Researcher: How does a minibinder grip a surface where aromatic rings lie among charged side chains? It has to cover the rings without stranding the charges, and this site on a bacterial DUF3788 family protein has both.

The target sequence is: MKSEDPTKLITGLINFIRFAYSPEEKTKESKEGEKTIFFRKGGKSLCYIETKNGVYTVTVVIGASLNEKVQQADISLKAKDIFKKAKQFHDGKWLFFEIKTNRDIDDVKSLLAIKRPLRKK

The starting binder is: MEKLLAKKTIKFDDTEVELEIYRHTENGKITYIAKVYADGKLLSAGELESAEEIEEFVRNVILRYIGEDIDIKVEEESGSLGDKIKIEIKKIEN

Folding the sequences together gives this model.
């Protein structure tokens, strides 16, 4: 049985990020109930997660030096299309993922691993 | 061709953030270039096509690099062309 509940999906992602990276976290909430959680490690952004009207969006910024790794990554065609169409800003491509399925979570995890590889112990 | 339309500064603790908005014209198409600096260092810049895109870009840069959220409103004055831009920025208290 697959769970496609966005709230459950994002909670699982948050738990993964906490366990895998032990990141610094900061949460901001607007008066209108919009909530953003920032994950940083070593002074650099890993990603941030925004909640607006029950919609969860994860933002990952991929610096140009990582473009080839993303192009070769085992991520969904949807994620590759997002990467291809993303505007190239000075600091990289800003990838916005609306979280709807387990595959979206897997894609985000893969991109995080490209940005900050997990160490073996 | 780039023409400076607006410049705004906002401070977060010890960090001075500066926003610059330029009009960019190429092949008869008019767009905006937004640049965001912290203490004189360029954090990010991009080509944008509307006031709403500028708002989203600046908000995301400040979220990403400063870790703060803002209320930003960008308005194009009179007509469709961005010869005049009005920018209001406020920190969000939470």
């Amino acid at each position: 049985m697959k769970s496609e509940d966005p709230t459950k999906l994002i909670t699982g992602l948050i738990n993964f990020i906490r366990f895998a990276y032990s990141p610094e976290e900061k949460t901001k909430e607007s008066k209108e109930g919009e909530k953003t959680i920032f994950f940083r490690k070593g002074g650099k952004s890993l990603c941030y997660i925004e909640t607006k009207n029950g919609v969860y969006t994860v933002t990952v910024v991929i610096g140009a030096s990582l473009n080839e790794k993303v192009q070769q990554a085992d991520i969904s065609l949807k994620a590759k299309d997002i990467f291809k169409k993303a505007k190239q800003f000075h600091d990289g491509k800003w990838l916005f993922f609306e979280i709807k399925t387990n595959r979206d979570i897997d894609d985000v995890k893969s991109l995080l691993a490209i940005k900050r590889p997990l160490r073996k112990k | 061709m780039e023409k400076l339309l607006a410049k705004k500064t906002i401070k977060f603790d010890d960090t001075e953030v500066e926003l610059e908005i330029y009009r960019h014209t190429e092949n008869g198409k008019i767009t905006y270039i937004a640049k965001v600096y912290a203490d004189g260092k360029l954090l990010s810049a991009g080509e944008l096509e509307s006031a709403e895109e500028i708002e989203e870009f600046v908000r995301n840069v400040i979220l990403r690099y400063i870790g703060e959220d803002i209320d930003i409103k960008v308005e194009e004055e009179s007509g469709s062309l961005g010869d005049k831009i009005k920018i209001e920025i406020k920190k969000i208290e939470n």

Modeller: Every structure and binding effect here is a computational judgement from a predicted interface, with nothing measured.

Researcher: My colleague thinks R64K, in the binder's helix, weakens predicted binding. Is that so?

Modeller: The starting design has no reliable placement on the target, so its residues have no contacts to assign. The prediction agrees with your colleague, and the mutant's placement is also uncertain.

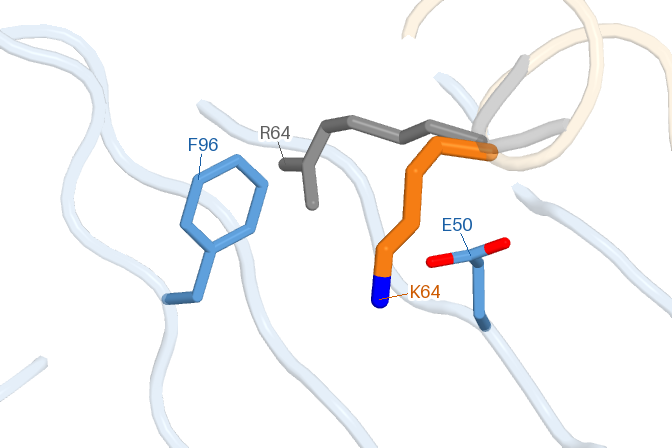
R64K near target E50 and F96, with the old binder overlaid on the new pose, the old side chain gray, the new orange and target residues blue. Each close-up shows one of several predicted models, with close polar atoms joined by dashes; the text goes by what most predictions agree on, which may be fewer bonds.

Researcher: Would L48E, in the fourth strand, be expected to strengthen or weaken binding?

Modeller: Weaken it, as modelled. A charge replaces a hydrophobic side chain, but there are no dependable contacts to explain the loss.

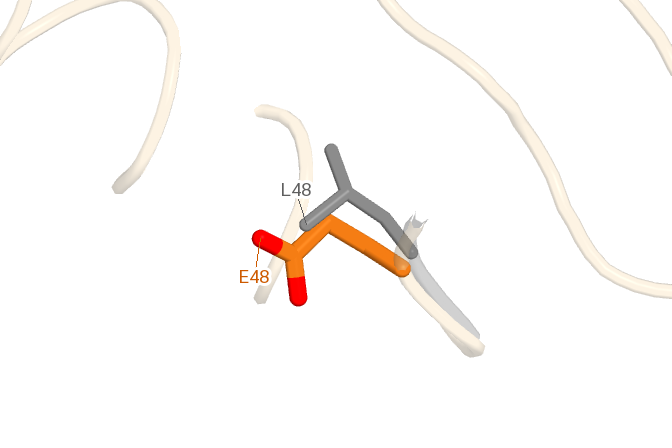
L48E, with the old binder overlaid and no target residue close enough to draw.

Researcher: Is a mutant with L42F and L48N in that strand and Y65F in the helix worth synthesizing?

Modeller: No, it is predicted to bind worse than the start, and its position stays unresolved.

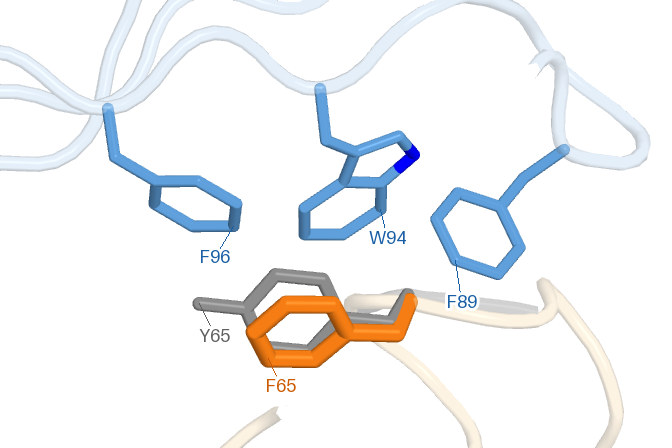
Y65F near target F89, W94 and F96, with the old binder overlaid.

Researcher: What happens with A45L in the strand plus F57L and Y65E in the helix?

Modeller: Predicted binding goes down, again without a trustworthy arrangement.

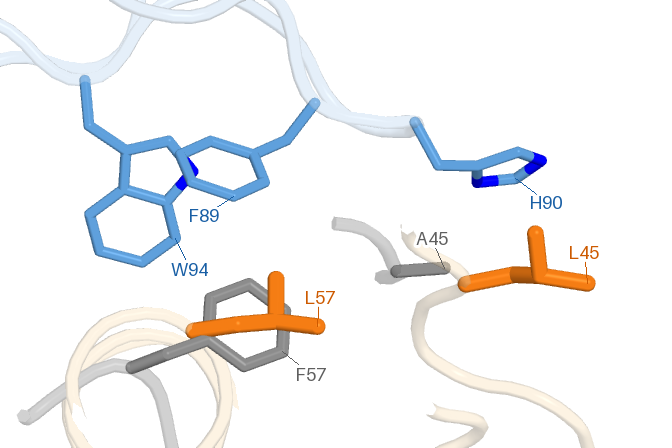
F57L and A45L with target F89, H90 and W94.

Researcher: Is the mutant with N60V in the helix predicted to bind more poorly, as my colleague suspects?

Modeller: Yes, by prediction. Valine gives up an amide's hydrogen bonding, but the complex is too uncertain to blame that.

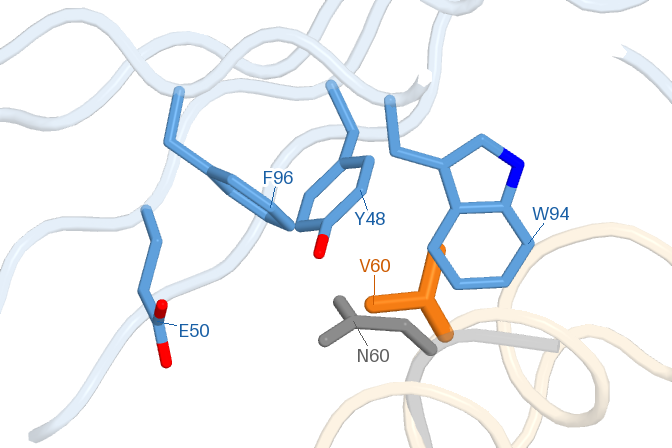
N60V with target Y48, E50, W94 and F96.

Researcher: Would L42V and A45D in the strand, with E68R in a loop, help or hurt?

Modeller: They hurt computed binding, and the binder remains unsettled.

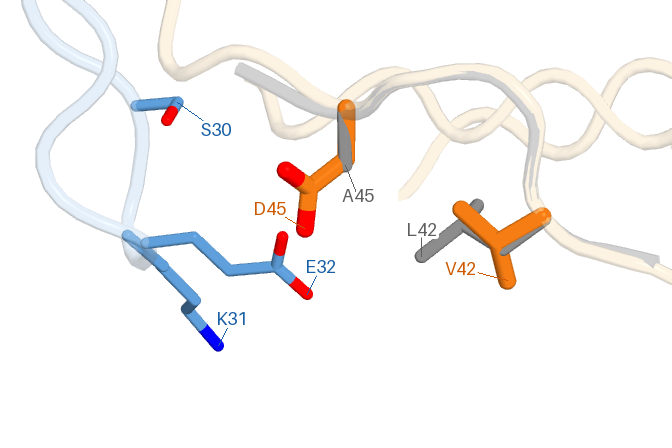
A45D and L42V near target S30, K31 and E32, with the old binder overlaid.

Researcher: Should I make L42I and L48I in the strand with Y65D in the helix?

Modeller: No, expected binding is weaker, with no clear docking to interpret.

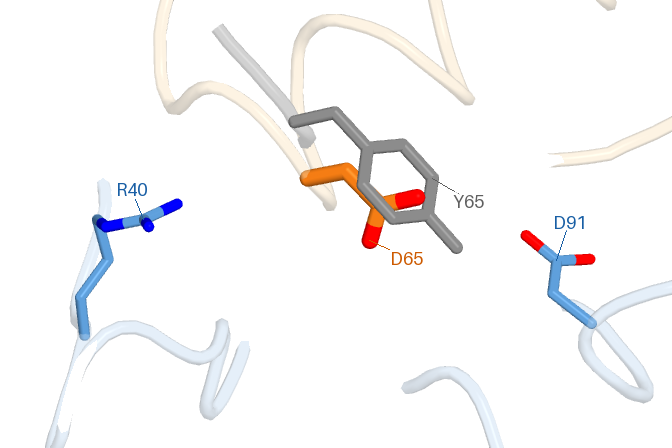
Y65D with target R40 and D91.

Researcher: What do N60F and V61A in the helix do alongside the loop substitution E68A?

Modeller: Modelled binding falls and the placement stays doubtful. The starting design is still the current lead.

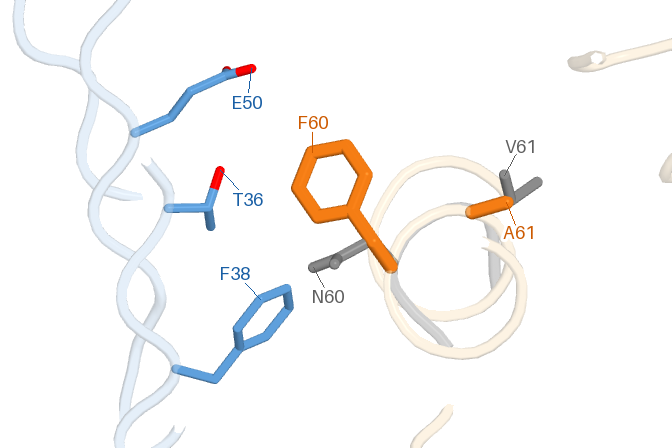
N60F and V61A near target T36, F38 and E50, with the old binder overlaid.

Researcher: My colleague expects G67E, in the loop after the helix, to weaken predicted binding. Do you agree?

Modeller: No, it is predicted to bind far more strongly, and the complex is now well defined. E67 lies against target K26, F38 and R40, forming a salt bridge with R40. Glycine has no side chain to offer, whereas glutamate plausibly anchors the binder by resting its methylenes on the ring and bringing a negative charge to a basic patch. This becomes the current lead.

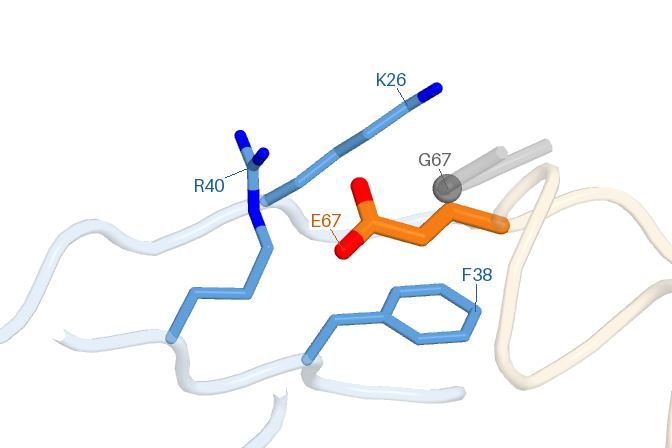
G67E with target K26, F38 and R40.

Researcher: Binder L43, in the fourth strand, only grazes target H90 and D91. Would L43I be better or worse?

Modeller: Far worse, in the prediction. Isoleucine grazes the same pair, while target W94 loses binder R64 and gains binder F57 as a neighbour. The local contacts don't explain so large a drop.

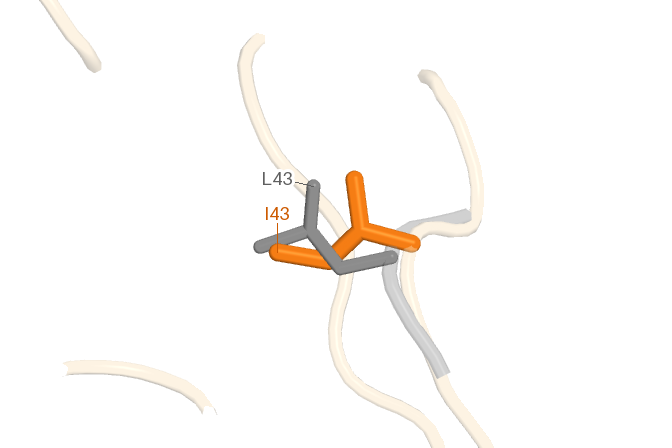
L43I, with no target residue close enough to draw.

Researcher: Is L43S, at that same lightly touching position, worth making?

Modeller: No, computed binding is far weaker, and the binder loses its defined placement. Since both isoleucine and serine do badly, leucine's particular shape may support the binder's own fold.

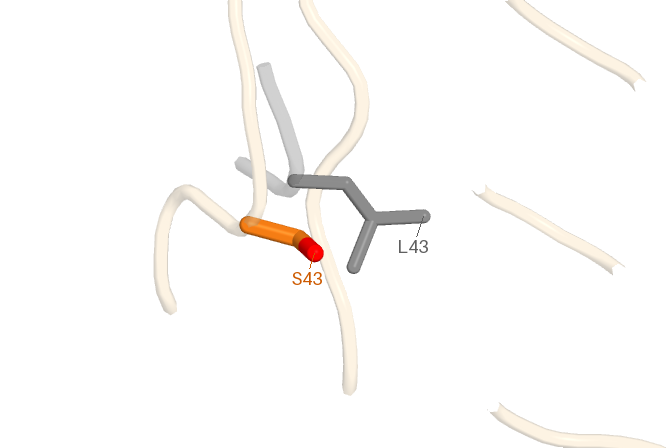
L43S, with no target residue near enough to show.

Researcher: What happens with A45F, R59K and E93R? In the strand, A45 shares a backbone hydrogen bond with target H90. In the helix, R59 forms a salt bridge with target E50, and loop residue E93 brushes target E29, S30 and K31.

Modeller: Predicted binding drops sharply. F45 keeps the backbone bond and leans on target H90, but K59 has no steady partner and R93 only skims target K31. Binder L42, N60 and R64 lose their respective contacts with target H90, Y48 and W94, although binder F57 gains W94. Those losses may outweigh the added packing, but no single substitution can be blamed.

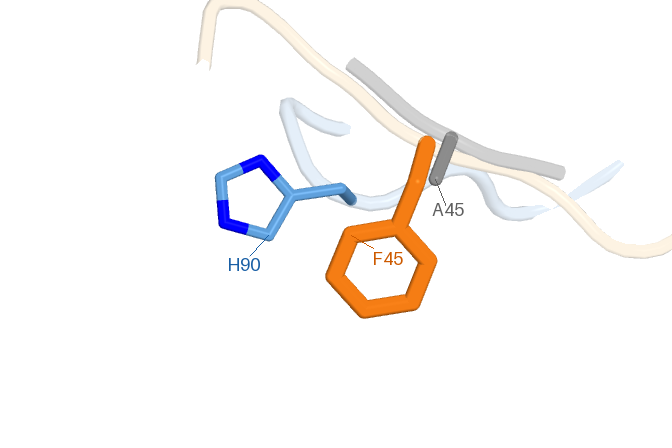
A45F with target H90.

Researcher: My colleague thinks a mutant with A6E, S44N and R64K would be predicted to bind more poorly. A6, in the first strand, has no steady target contact, and S44, in the fourth, hydrogen-bonds to target D91. R64 rests on target V61 and W94 and pairs with D91, but sits near the target's positive K115. Your opinion?

Modeller: This mutant is predicted to bind more strongly, and all three substitutions join the current lead. N44 nestles against target D91, keeps that hydrogen bond and adds bonds to the backbone of target H90 and D91. K64 keeps arginine's partners, adds target S45 and no longer crowds target K115. E6 makes no steady contact, and the binder's own V61 leaves target W94. Added hydrogen bonding and less repulsion could explain the gain. R64K alone lowered predicted binding in the starting design, so its value seems to depend on context.

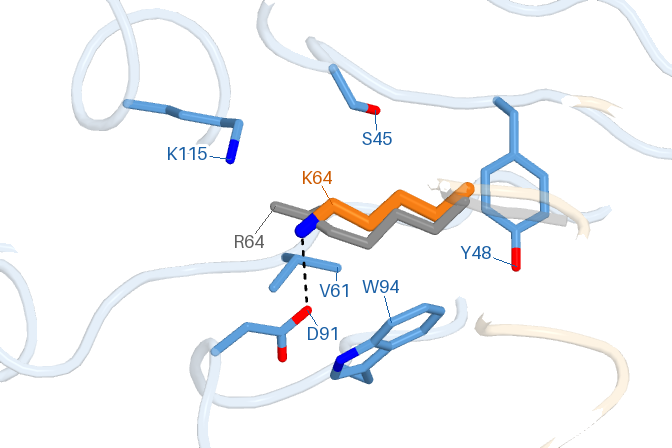
R64K with target S45, Y48, V61, D91, W94 and K115.

Researcher: Strand residue L42 sits against target H90. Would L42A help or hurt?

Modeller: It hurts modelled binding greatly, leaving no reliable docking. Alanine is probably too short to cover the histidine ring.

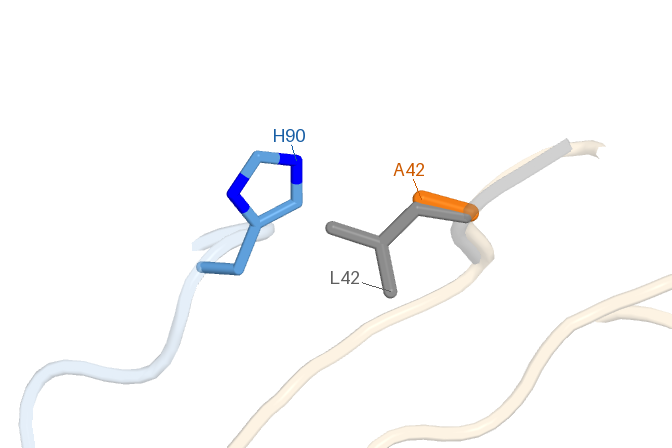
L42A near target H90, with the mutant overlaid on the earlier design's pose.

Researcher: Is A45M with R59V and E93L worth synthesizing? The old residues supply the backbone bond to target H90, the salt bridge to target E50 and a glancing touch on target E29 through K31.

Modeller: No, expected binding is far worse, and the placement becomes uncertain. Valine cannot form that salt bridge, which may contribute, but the three effects can't be separated.

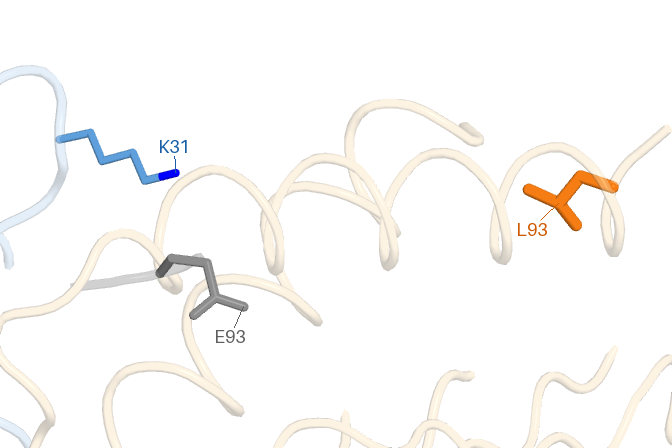
E93L near target K31, with the mutant overlaid on the earlier design's pose.

Researcher: What happens with L43I, E49D and L63F? L43 skims target H90 and D91, loop residue E49 hardly reaches target K87, and L63, in the helix, lies on target F38 and Y48.

Modeller: Computed binding falls steeply, despite new contacts. D49 forms a salt bridge with target K87, and F63 extends its packing to target T36 and E50. Binder K64 gains a backbone hydrogen bond to target R40, and binder E67 pairs with target K26. However, binder R59 loses target E50, and binder N60 loses target Y48 and F96. The larger ring may displace its helix neighbours, though L43I was already very damaging alone.

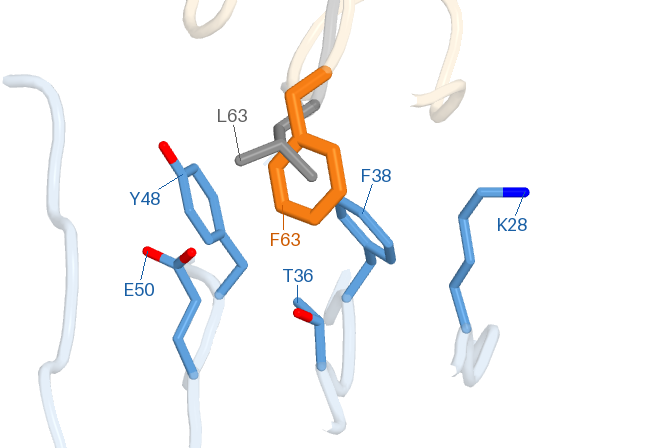
L63F with target K28, T36, F38, Y48 and E50.

Researcher: In the helix, N60 hydrogen-bonds to target Y48 and touches target W94 and F96. Does N60R weaken modelled binding, as my colleague believes?

Modeller: Yes, predicted binding is weaker. R60 still meets W94 and F96 but loses the hydrogen bond. Binder K64 now touches target Y48 and binder E67 pairs with target K26, without making up the difference. A compact amide likely fits this spot better.

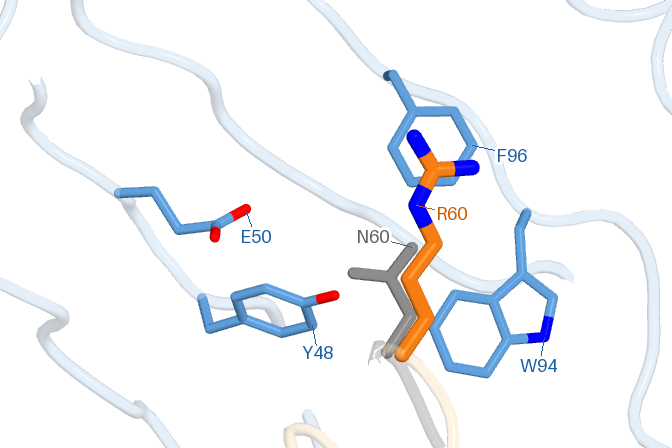
N60R with target Y48, E50, W94 and F96.

Researcher: Would K64R be better or worse? That helix lysine contacts target S45, V61 and W94 and forms a salt bridge with target D91.

Modeller: Worse, in the prediction. Arginine keeps the salt bridge and most of the packing, but loses target S45 and again approaches target K115. This isolates a benefit of lysine in the current lead, probably from better fit and less repulsion. The separate effects of A6E and S44N remain unknown.

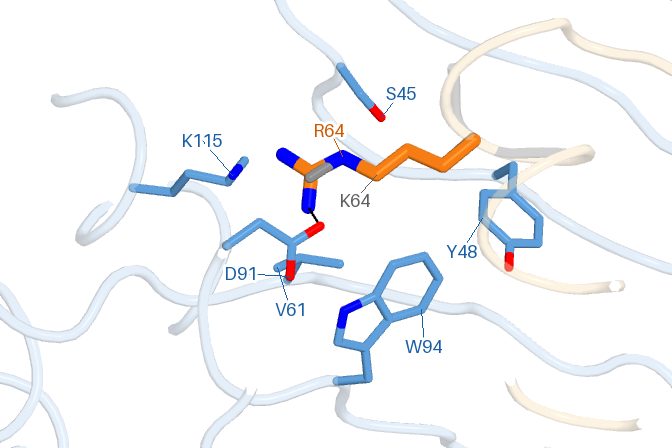
K64R with target S45, Y48, V61, D91, W94 and K115.

Researcher: Which design comes out best overall?

Modeller: The one carrying A6E, S44N, R64K and G67E. It has a confidently modelled interface and is predicted to bind far better than the start.

Its sequence is: MEKLLEKKTIKFDDTEVELEIYRHTENGKITYIAKVYADGKLLNAGELESAEEIEEFVRNVILKYIEEDIDIKVEEESGSLGDKIKIEIKKIEN

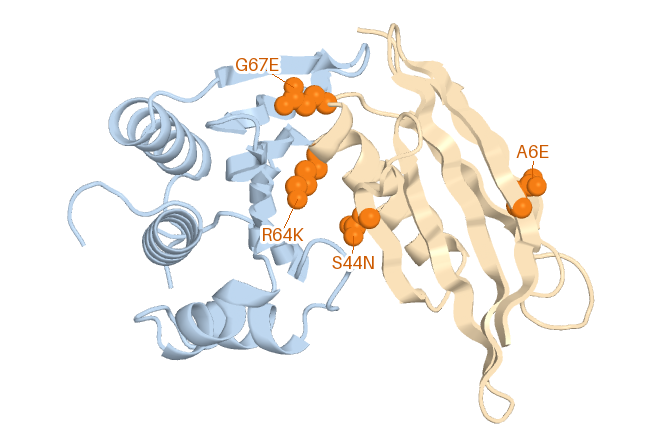
The whole final complex, with the target pale blue, the binder pale orange and side chains that differ from the start as orange spheres.

Researcher: So what does this target want from a binder?

Modeller: Above all, the predictions favor glutamate at binder position 67, facing target K26, F38 and R40. Other charge pairs surround the aromatic patch: binder E68 with target K28, binder E53 with target K87, and binder R59 with target E50.

On the helix, they favor lysine at 64, reaching across target W94 to D91, and a small amide at 60 that bonds to target Y48. In the preferred design, hydrophobic side chains cover the rings, with binder L63 on target F38 and Y48, and binder F57 and L48 on target F89. The target's H90 and D91 loop is held by the binder's bulky L42, the backbone of A45, and hydrogen bonds from N44 and Y65.

The predictions argue against shrinking binder L42, putting arginine at 60 or 64, or replacing L43, however little it touches the target. Changing 45 and 59 together is also suspect, though that evidence always includes a substitution at 93. Extra contacts are a poor guide when they come at the cost of existing hydrogen bonds and salt bridges.